Mutating an antibody Fv against a tenrec NKG2-A/NKG2-B-like protein

The starting design was an antibody Fv docked against the NKG2-A/NKG2-B type II integral membrane protein-like of Echinops telfairi, possibly just one domain of that protein. All structures and binding effects here were model predictions, and experiments might show something different.

Target: MEDWVSYSNHCYYISTEKKNWPESQMACASKKSNLLVIENDEEMNFINSISSLSWIGLNRKSTSHDWFWINGSVFQTNKRLLKKTNHNCGMLYSNALHPDDCENSKTYICKCKL

Starting design: VH: QVQLVQSGAEVKKPGSSVKVSCKASGGSFNDPSYSWVRQAPGQGLEWMGWIIPILGDDNYAQKFQGRVIITADESSNTAYMELNSLKSEDTAVYYCAKSVSRRVSRGGGPIRLPFGIWGQGTMVTVSS VL: DIVLTQTPLSLPVSLGDQASISCRSSQSVKEFFGYYELHWYLQKPGQSPKLLIYKASNRFSGVPDRFSGSGSGTDFTLKISRVEAEDLGVYFCSQEVGFEEQTFGAGTKLELK

Co-folded model of the target and the binder:
């Protein structure tokens, strides 16, 4: 597929177009894939080599809820994320995970299994 | 190499405001965050807040919430910190500092390095 | 919410001595995926702070190899294998977990006996 990169039994699509988080999730679904769920340090390092600012498959319902990966895994961290009430979707930013407003448009990363 | 040059020393009266500038030169102003940190005479460092210009995002330490405003001006590559309702306890040197992203030998992508570059500091004296 | 406690607050040395400075956090400063967001700065007299060690153990560009950082969990150490005159000043540890709040230790003054 155009713009897909293979790594470690998975394929990754890094978009050139910008979408808000819900639209990005639907765009990955239309490609028979999901927004990126990062599973370990090795994957994180690989992804940072190909993108520095993108939506990923991490969100919460509100500031009073836990963060979840879209595959259902709880995102466990001692990290105190921003308290802003509208920043409920997760993005990759400068080799770190950062919350942002789900309605902001940015590039996104889809992941599928080979 | 990026350098941060701050505005000059100021003497202020209690109840007034101060606005300190921090001009970035020699590189991109839209690199990761800028922070403001102060140091009262003989004391340690106290973080006040940050701005991430590329995201249009900011955050403030709770102690300063409501009194500090941090802004950035893309056209002049300048960040600003305004502190309102000054008290004698606000007498301090005010630093701007910039986090940077750079590649390191550990991985493939850039890693955010906190406060790799600091301004020279601006002494603000609040006296009656 | 994270308090960083540095010991000692003052460290008198002779040139050529080894020096060891401790930083203890009230909570873990570990990010997901194993990185520690704990950093070390030196402020020389009359100067701005400068970054020495980032993410617990990595020397910043231009920092001599006599400086090393170590530790995990809540306990971190900065070591200087052989103190030189240019190393005198105040050392601060800091933490930056989650972009919300950054805190600094109170500082350790490295000074001649």
């Amino acid at each position: 597929m155009e713009d897909w990169v293979s790594y470690s039994n998975h394929c990754y699509y890094i978009s050139t177009e910008k979408k808000n988080w819900p639209e990005s999730q639907m765009a990955c679904a239309s490609k028979k894939s999901n927004l990126l769920v990062i599973e370990n340090d090795e994957e994180m390092n690989f992804i940072n080599s190909i993108s520095s600012l993108s939506w990923i498959g991490l969100n919460r319902k509100s500031t009073s809820h836990d963060w979840f990966w879209i595959n259902g895994s709880v995102f466990q961290t001692n990290k105190r994320l921003l308290k802003k009430t509208n920043h409920n979707c997760g993005m990759l930013y400068s080799n770190a995970l950062h919350p942002d407003d789900c309605e902001n448009s940015k590039t996104y990363i889809c992941k599928c299994k080979l | 190499q990026v350098q941060l040059v701050q505005s000059g020393a100021e003497v202020k009266k209690p109840g007034s405001s101060v606005k300190v500038s921090c001009k970035a030169s020699g590189g991109s102003f839209n690199d990761p965050s800028y922070s403001w940190v102060r140091q009262a005479p003989g004391q340690g460092l106290e973080w006040m807040g940050w701005i991430i210009p590329i995201l249009g995002d900011d955050n403030y330490a709770q102690k300063f919430q409501g009194r500090v405003i941090i802004t950035a001006d893309e056209s002049s590559n300048t960040a600003y910190m305004e502190l309102n309702s000054l008290k004698s306890e606000d007498t301090a040197v005010y630093y701007c500092a910039k986090s940077v992203s750079r590649r390191v030998s550990r991985g493939g992508g850039p890693i955010r390095l906190p406060f790799g570059i600091w301004g020279q500091g601006t002494m603000v004296t609040v006296s009656s | 919410d994270i308090v960083l406690t540095q010991t000692p607050l003052s460290l008198p040395v002779s040139l050529g001595d080894q020096a060891s400075i401790s930083c203890r956090s009230s909570q873990s400063v570990k990010e997901f995926f194993g990185y520690y967001e704990l950093h070390w700065y030196l402020q020389k007299p009359g100067q701005s702070p400068k970054l020495l060690i980032y993410k617990a153990s990595n020397r910043f560009s231009g920092v001599p190899d006599r400086f090393s950082g170590s530790g995990s969990g809540t306990d971190f150490t900065l070591k200087i294998s052989r103190v030189e005159a240019e190393d005198l000043g105040v050392y601060f540890c800091s933490q930056e977990v989650g972009f919300e709040e950054q805190t600094f230790g109170a500082g350790t003054k490295l000074e001649l006996k």

Numbering ran sequentially along each chain and followed no antibody scheme. In CDR-H2, heavy-chain Ile52, Ile54 and Leu55 gathered around target Tyr93, with Leu55 also reaching Met91 on the same strand. Heavy-chain Trp50 lay against target Leu82, while heavy-chain Asp57 and Asp58 formed salt bridges with target Lys84. In CDR-H3, heavy-chain Arg112 rested on target Ser94.

In CDR-L1, light-chain Glu31 met target Lys79, Phe32 met target Phe75, and Phe33 covered target Ile38 and Met44. In CDR-L3, light-chain Phe99 sat on target Ala96 and His98, while light-chain Val97 and Glu100 followed the target loop from Lys79 to Lys83.

1. Heavy-chain Ser33Asp was predicted to improve binding. Neither serine nor aspartate at this CDR-H1 position held a steady contact with the target. Elsewhere, light-chain Phe32 picked up target Trp69, and light-chain Glu100 let go of target Leu82. Any benefit of the added charge was probably indirect, and the contacts did not reveal its source. This mutant became the working design.

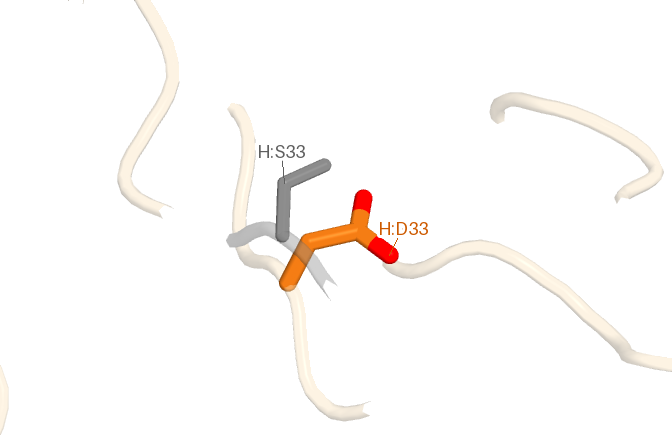
Heavy-chain Ser33Asp, with the old side chain gray and the new one orange; target residues, blue in close-ups, are too distant to appear here. Throughout, dashed lines are the polar contacts of just the one model drawn; only those that persist from model to model count as bonds in the text.

2. Heavy-chain Arg112Tyr + light-chain Lys30Gln ranked far worse than the working design. Arg112 had only grazed target Ser94 and Asn95, and Lys30, in CDR-L1, had only grazed target Asn78. The mutant could not be placed reliably, so its contacts were unknown. Both mutations removed a positive charge, but this pair could not show whether either loss mattered. Neither was kept.

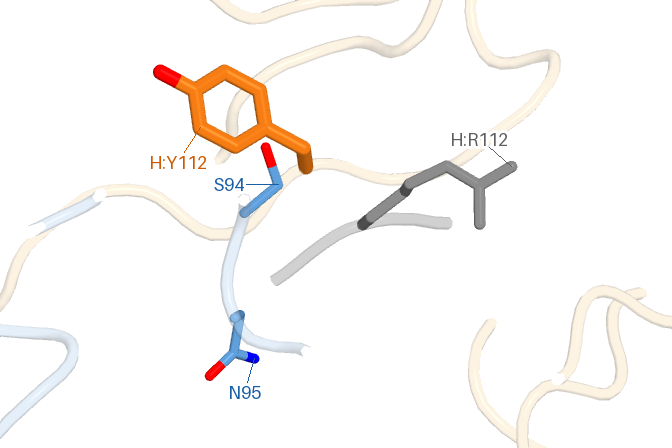
Heavy-chain Arg112Tyr beside target Ser94 and Asn95.

3. With heavy-chain Arg112Asn + light-chain Gly98Ser, computed binding went down sharply. Gly98, in CDR-L3, had been in marginal contact with target Lys79. Asparagine might have suited the polar target residues Ser94 and Asn95, but it lacked the reach and charge of arginine, and no dependable pose emerged. The pair was dropped.

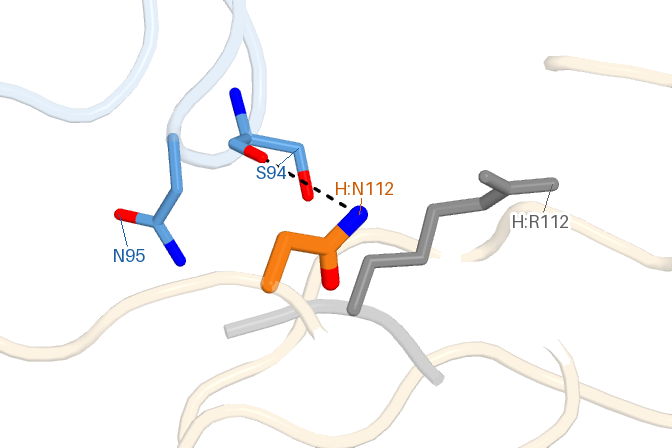
Heavy-chain Arg112Asn near target Ser94 and Asn95.

4. The predicted effect of heavy-chain Leu55Tyr + light-chain Phe33Tyr was strongly negative. Leu55 had nestled against target Leu53, Met91 and Tyr93, and Phe33 against target Ile38, Asp41 and Met44. Each mutation put a larger side chain with a hydroxyl on a mostly nonpolar patch. Crowding or a poorly satisfied hydroxyl could have been responsible at either site, though the pose was too uncertain to tell. The working design stayed as it was.

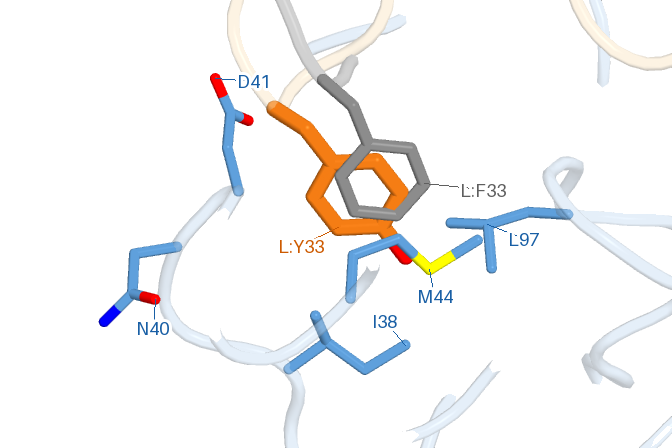
Light-chain Phe33Tyr among target Ile38, Asn40, Asp41, Met44 and Leu97.

5. Heavy-chain Arg112Tyr alone was predicted to impair binding severely. The model again found no convincing pose, so this mutation was enough to account for the result of mutant 2. The arginine's light touch on target Ser94 and Asn95 did not explain so large an effect. Its charge or flexibility may have helped to arrange CDR-H3, and it was retained.

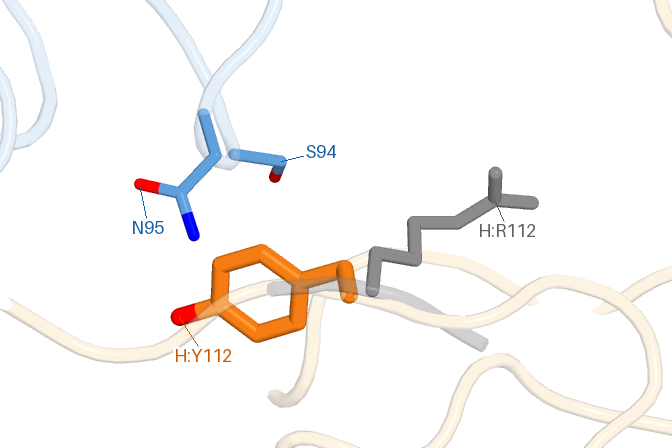
Heavy-chain Arg112Tyr with the target loop residues Ser94 and Asn95.

6. Heavy-chain Gly109Arg + light-chain Phe99Tyr ranked worse. Gly109, in CDR-H3, had skimmed target Asn45, Asn48 and Ser49, whereas the arginine leaned on Asn45 and hydrogen-bonded to it. Light-chain Phe99 had touched target Tyr93 and His98, but the tyrosine kept only His98. The lost aromatic contact, or the loss of glycine's backbone freedom, may have outweighed the new hydrogen bond. Both were discarded.

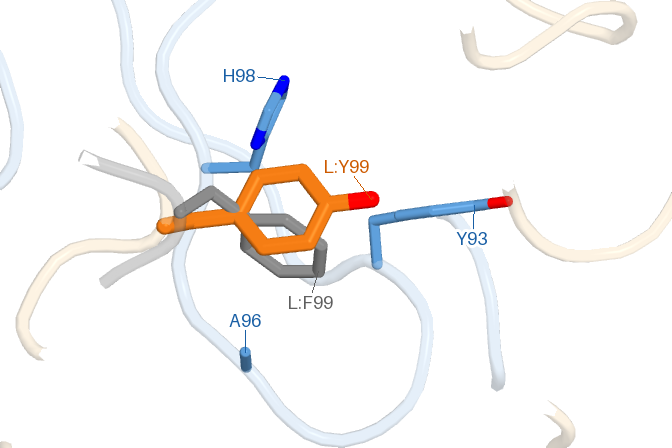
Light-chain Phe99Tyr next to target Tyr93, Ala96 and His98.

7. Computed binding went down for heavy-chain Asp57Glu + Ile111Val. Asp57 had paired with target Lys84 and hydrogen-bonded to target His98. The longer glutamate kept His98 and reached target His87, but lost the salt bridge and came close to the like charge of target Asp100. In CDR-H3, valine lay on target Asn95 as isoleucine had. Light-chain Tyr35 gained a hydrogen bond to target Asn45, but heavy-chain Trp50, Asp58 and Pro110 lost their links to target His98, Lys84 and Asn95, respectively. A misplaced carboxylate seemed the likelier cause, and the pair was set aside.

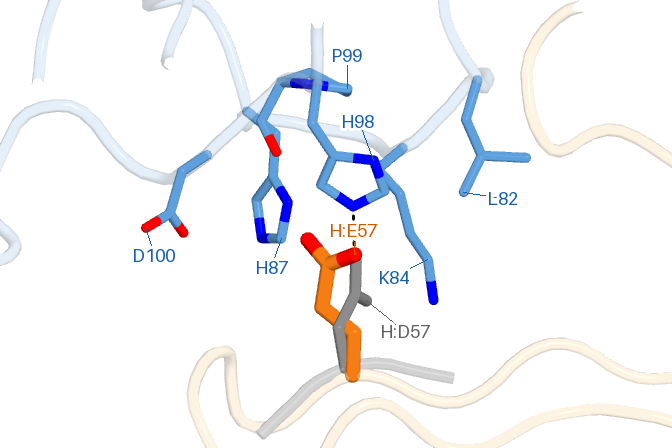
Heavy-chain Asp57Glu amid target Lys84, His87, His98 and Asp100.

8. Heavy-chain Trp50Asp + Ile111Gln was predicted to impair binding. Gln111 stayed against target Asn95 and added a hydrogen bond to it. However, the small, charged Asp50 made no lasting contact where tryptophan had covered target His98, and the salt bridge from heavy-chain Asp58 to target Lys84 disappeared. The large ring may have supported this part of the interface. Neither mutation was carried forward.

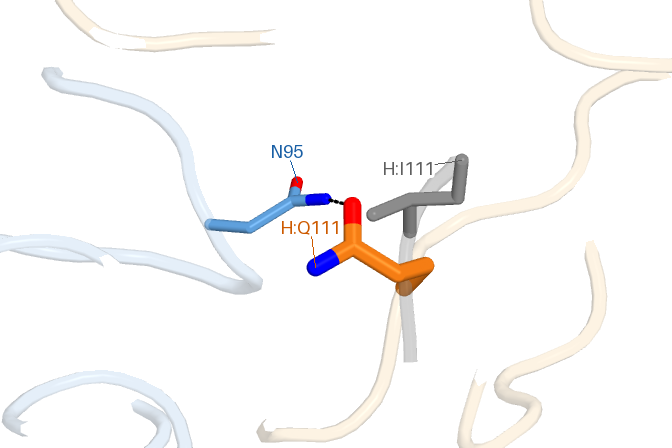
Heavy-chain Ile111Gln beside target Asn95.

9. Heavy-chain Arg112Asp + light-chain Phe32Ala ranked much worse. The first mutation reversed the charge near target Ser94 and Asn95. The second removed a ring that had sat among target Ile38, Trp69, Phe75 and Leu97, a hydrophobic hollow that alanine was too small to fill. With no reliable pose, either remained a plausible cause, and both were dropped.

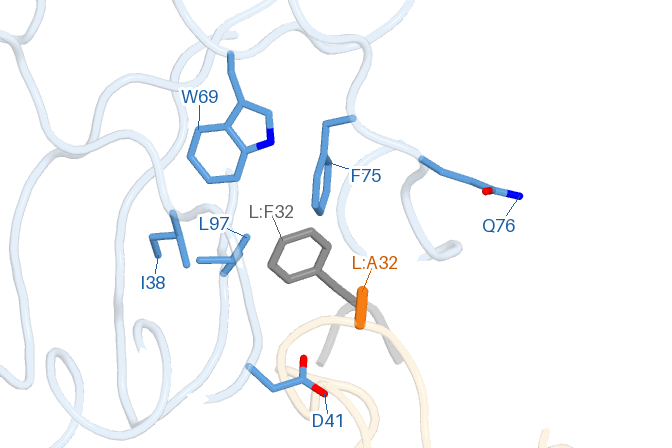
Light-chain Phe32Ala facing target Ile38, Trp69, Phe75 and Leu97.

10. For light-chain Phe32Arg + Tyr35Gln, the predicted effect was negative. Arginine gave up the phenylalanine's hydrophobic packing and merely brushed target Asp41, Val74, Phe75 and Gln76, consistent with a charged group avoiding a nonpolar hollow. Gln35, also in CDR-L1, lost the tyrosine's faint contact with target Asn45. Target Tyr93 exchanged heavy-chain Ile54 for heavy-chain Asp31 as a packing partner. The working design was unchanged.

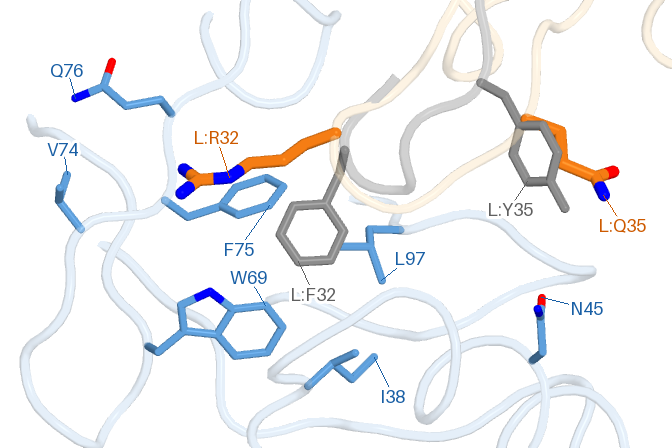
Light-chain Phe32Arg + Tyr35Gln with target Ile38, Asn45, Trp69, Val74, Phe75, Gln76 and Leu97.

11. Heavy-chain Asp58Asn + light-chain Phe33Lys lowered computed binding by a wide margin. Asp58 had held target Lys84 through a salt bridge and a backbone hydrogen bond, and neutral asparagine could not supply the ionic pairing. Lysine at position 33 might have paired with target Asp41, but it was a poor chemical match for target Ile38 and Met44. The mutant's placement was uncertain, and it was not kept.

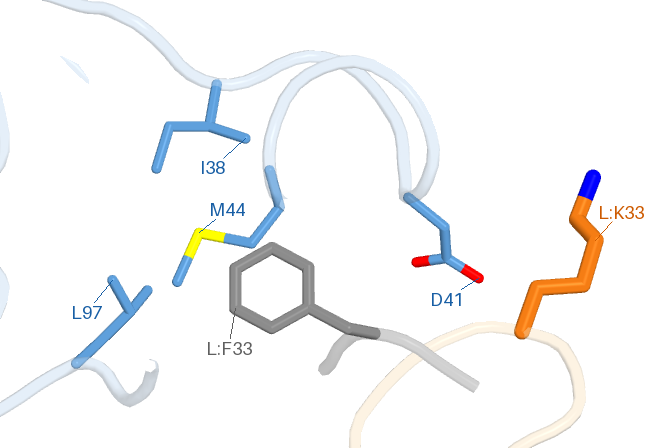
Light-chain Phe33Lys, overlaid on the earlier design's pose, near target Ile38, Asp41, Met44 and Leu97.

12. Heavy-chain Asp57Met + light-chain Phe33Ile also ranked far worse. Methionine removed the carboxylate that had engaged target Lys84 and His98. Isoleucine kept position 33 hydrophobic, but offered a branched side chain to target Ile38 and Met44 in place of a flat ring. No trustworthy pose was available to separate a charge effect from a shape effect, and the pair was discarded.

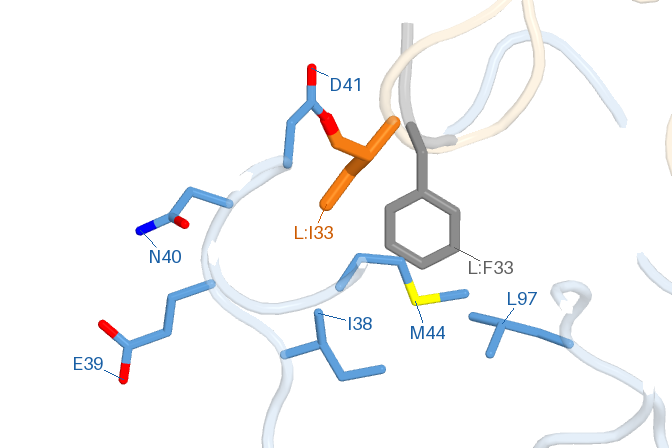
Light-chain Phe33Ile near target Ile38, Asn40, Asp41, Met44 and Leu97.

13. Heavy-chain Gly108Asp left computed binding about the same. The CDR-H3 glycine had lain at the edge of target Asn45 and Ser49. Aspartate settled against Asn45 and hydrogen-bonded to it, while heavy-chain Ile54 slipped off target Tyr93. The gain and loss may have cancelled, or an exposed hydrogen bond may have offered little over one to water. Glycine was retained.

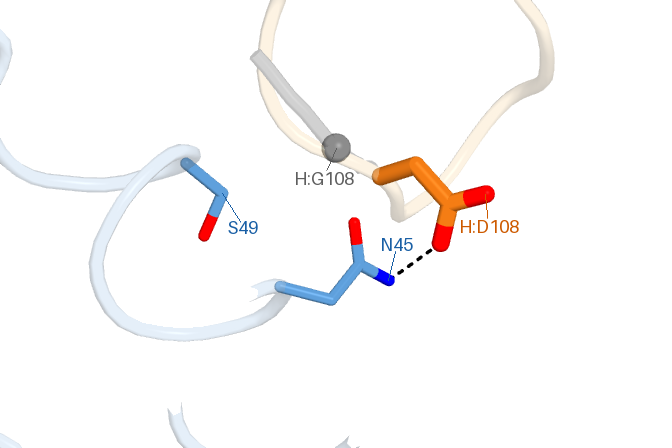
Heavy-chain Gly108Asp beside target Asn45 and Ser49.

14. With light-chain Val29Leu + Gly98Pro, computed binding went up. Position 29, in CDR-L1, had no steady target contact before or after. Gly98 had grazed target Lys79, whereas proline rested on target Ala96. Light-chain Phe99 gained target Ser94, and heavy-chain Arg112 gained a backbone hydrogen bond with target Asn95, although light-chain Phe32 lost target Trp69 and Phe75. Proline may have stiffened CDR-L3 in a useful shape, but its share could not be separated from the leucine's. Both entered the working design.

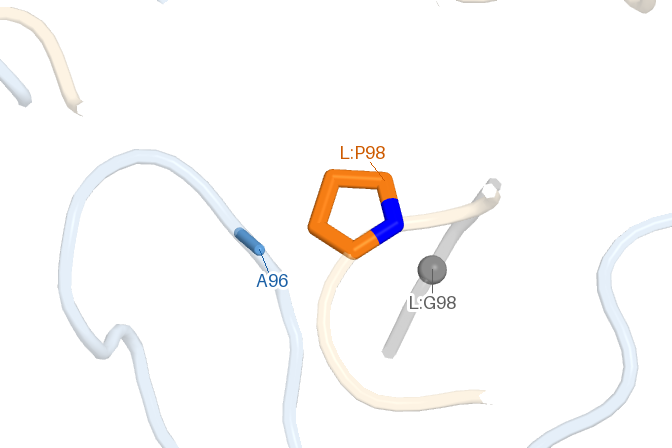
Light-chain Gly98Pro beside target Ala96, with the earlier binder overlaid on the mutant's pose.

15. The predicted effect of heavy-chain Asp57Glu + Ile111Leu was large and negative. Asp57 had still engaged target Lys84 and His98, while Ile111 was by then only just touching target Asn95. The mutant had no credible pose. Together with mutant 7, it suggested that the aspartate's length mattered as well as its charge, although position 111 had changed both times. The pair was dropped.

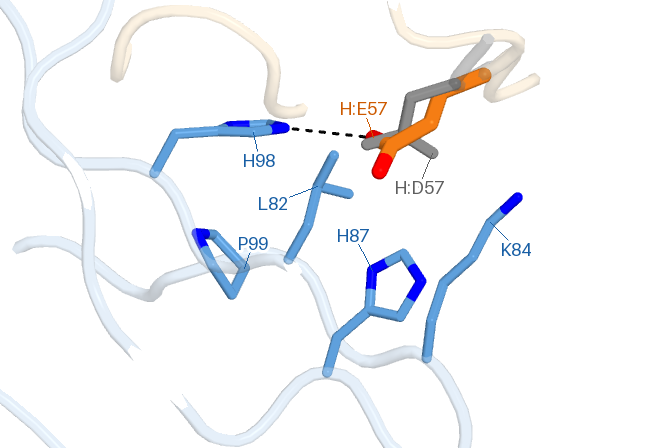
Heavy-chain Asp57Glu among target Leu82, Lys84, His87, His98 and Pro99.

16. Light-chain Tyr35Asn + Glu101Tyr ranked better. Neither the CDR-L1 position nor the CDR-L3 position touched the target steadily, with old or new side chains, so contacts did not explain the result. Altered loop support or the removal of a negative charge may have contributed. Both mutations joined the working design.

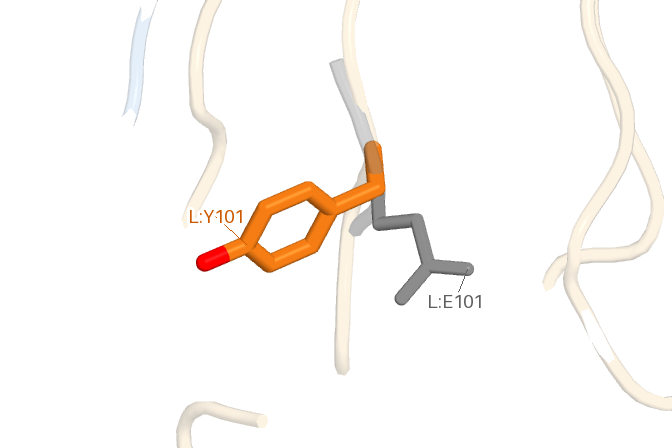
Light-chain Glu101Tyr, with no target residue near enough to be drawn.

17. Heavy-chain Pro32Gln + light-chain Phe33Tyr was predicted to impair binding greatly. Pro32, in CDR-H1, had made a backbone hydrogen bond with target Tyr93. Glutamine only brushed that residue, and neighboring heavy-chain Asp31 made such a bond instead. Light-chain Phe33 had spanned target Ile38, Asn40, Asp41 and Met44, but tyrosine kept only Met44. The hydroxyl may have displaced the ring, or CDR-H1 may have loosened without its proline. Neither mutation was kept.

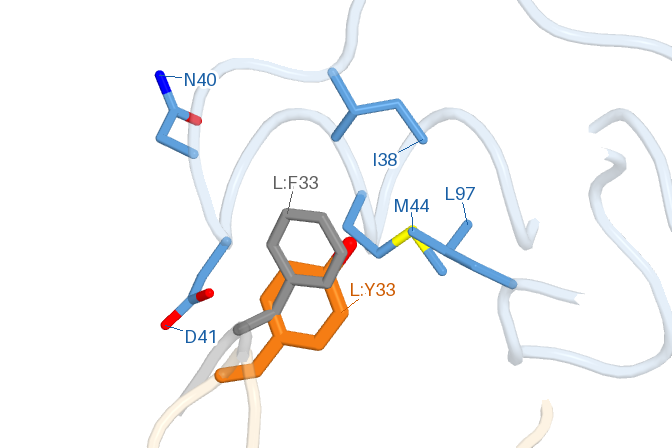
Light-chain Phe33Tyr facing target Ile38, Asn40, Asp41, Met44 and Leu97.

Mutant 16 was the best design overall. It carried heavy-chain Ser33Asp and light-chain Val29Leu + Tyr35Asn + Gly98Pro + Glu101Tyr, and it ranked far better than the start, with a moderately confident predicted interface.

Final design: VH: QVQLVQSGAEVKKPGSSVKVSCKASGGSFNDPDYSWVRQAPGQGLEWMGWIIPILGDDNYAQKFQGRVIITADESSNTAYMELNSLKSEDTAVYYCAKSVSRRVSRGGGPIRLPFGIWGQGTMVTVSS VL: DIVLTQTPLSLPVSLGDQASISCRSSQSLKEFFGNYELHWYLQKPGQSPKLLIYKASNRFSGVPDRFSGSGSGTDFTLKISRVEAEDLGVYFCSQEVPFEYQTFGAGTKLELK

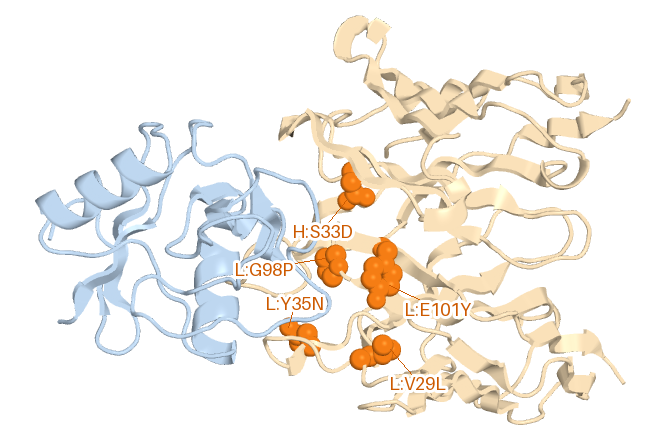
The final complex, with the target pale blue, the binder pale orange and the side chains that differ from the start as orange spheres.

The predictions favored nonpolar cover for the target's hydrophobic patches. Light-chain Phe33 covered target Ile38 and Met44, and light-chain Phe32 was back against target Trp69 and Phe75 in the final model. Heavy-chain Ile52, Ile54 and Leu55 surrounded target Tyr93, while light-chain Phe99 and heavy-chain Trp50 brought rings to target His98. The basic target loop was met by acids: short aspartates at heavy-chain 57 and 58 for Lys84, and light-chain Glu31 and Glu100 around Arg80. Target Asn95 made backbone hydrogen bonds with heavy-chain Pro110 and Arg112.

The predictions argued against replacing heavy-chain Arg112, lengthening or neutralizing the aspartates, and shrinking the interface rings or giving them a hydroxyl or a charged replacement. Of these, only Arg112Tyr was tested alone. New hydrogen bonds from CDR-H3 to target Asn45 came with no predicted gain. The favored mutants left the main contact side chains intact and changed positions beside them, with light-chain Pro98 on target Ala96 the only new residue to make steady contact.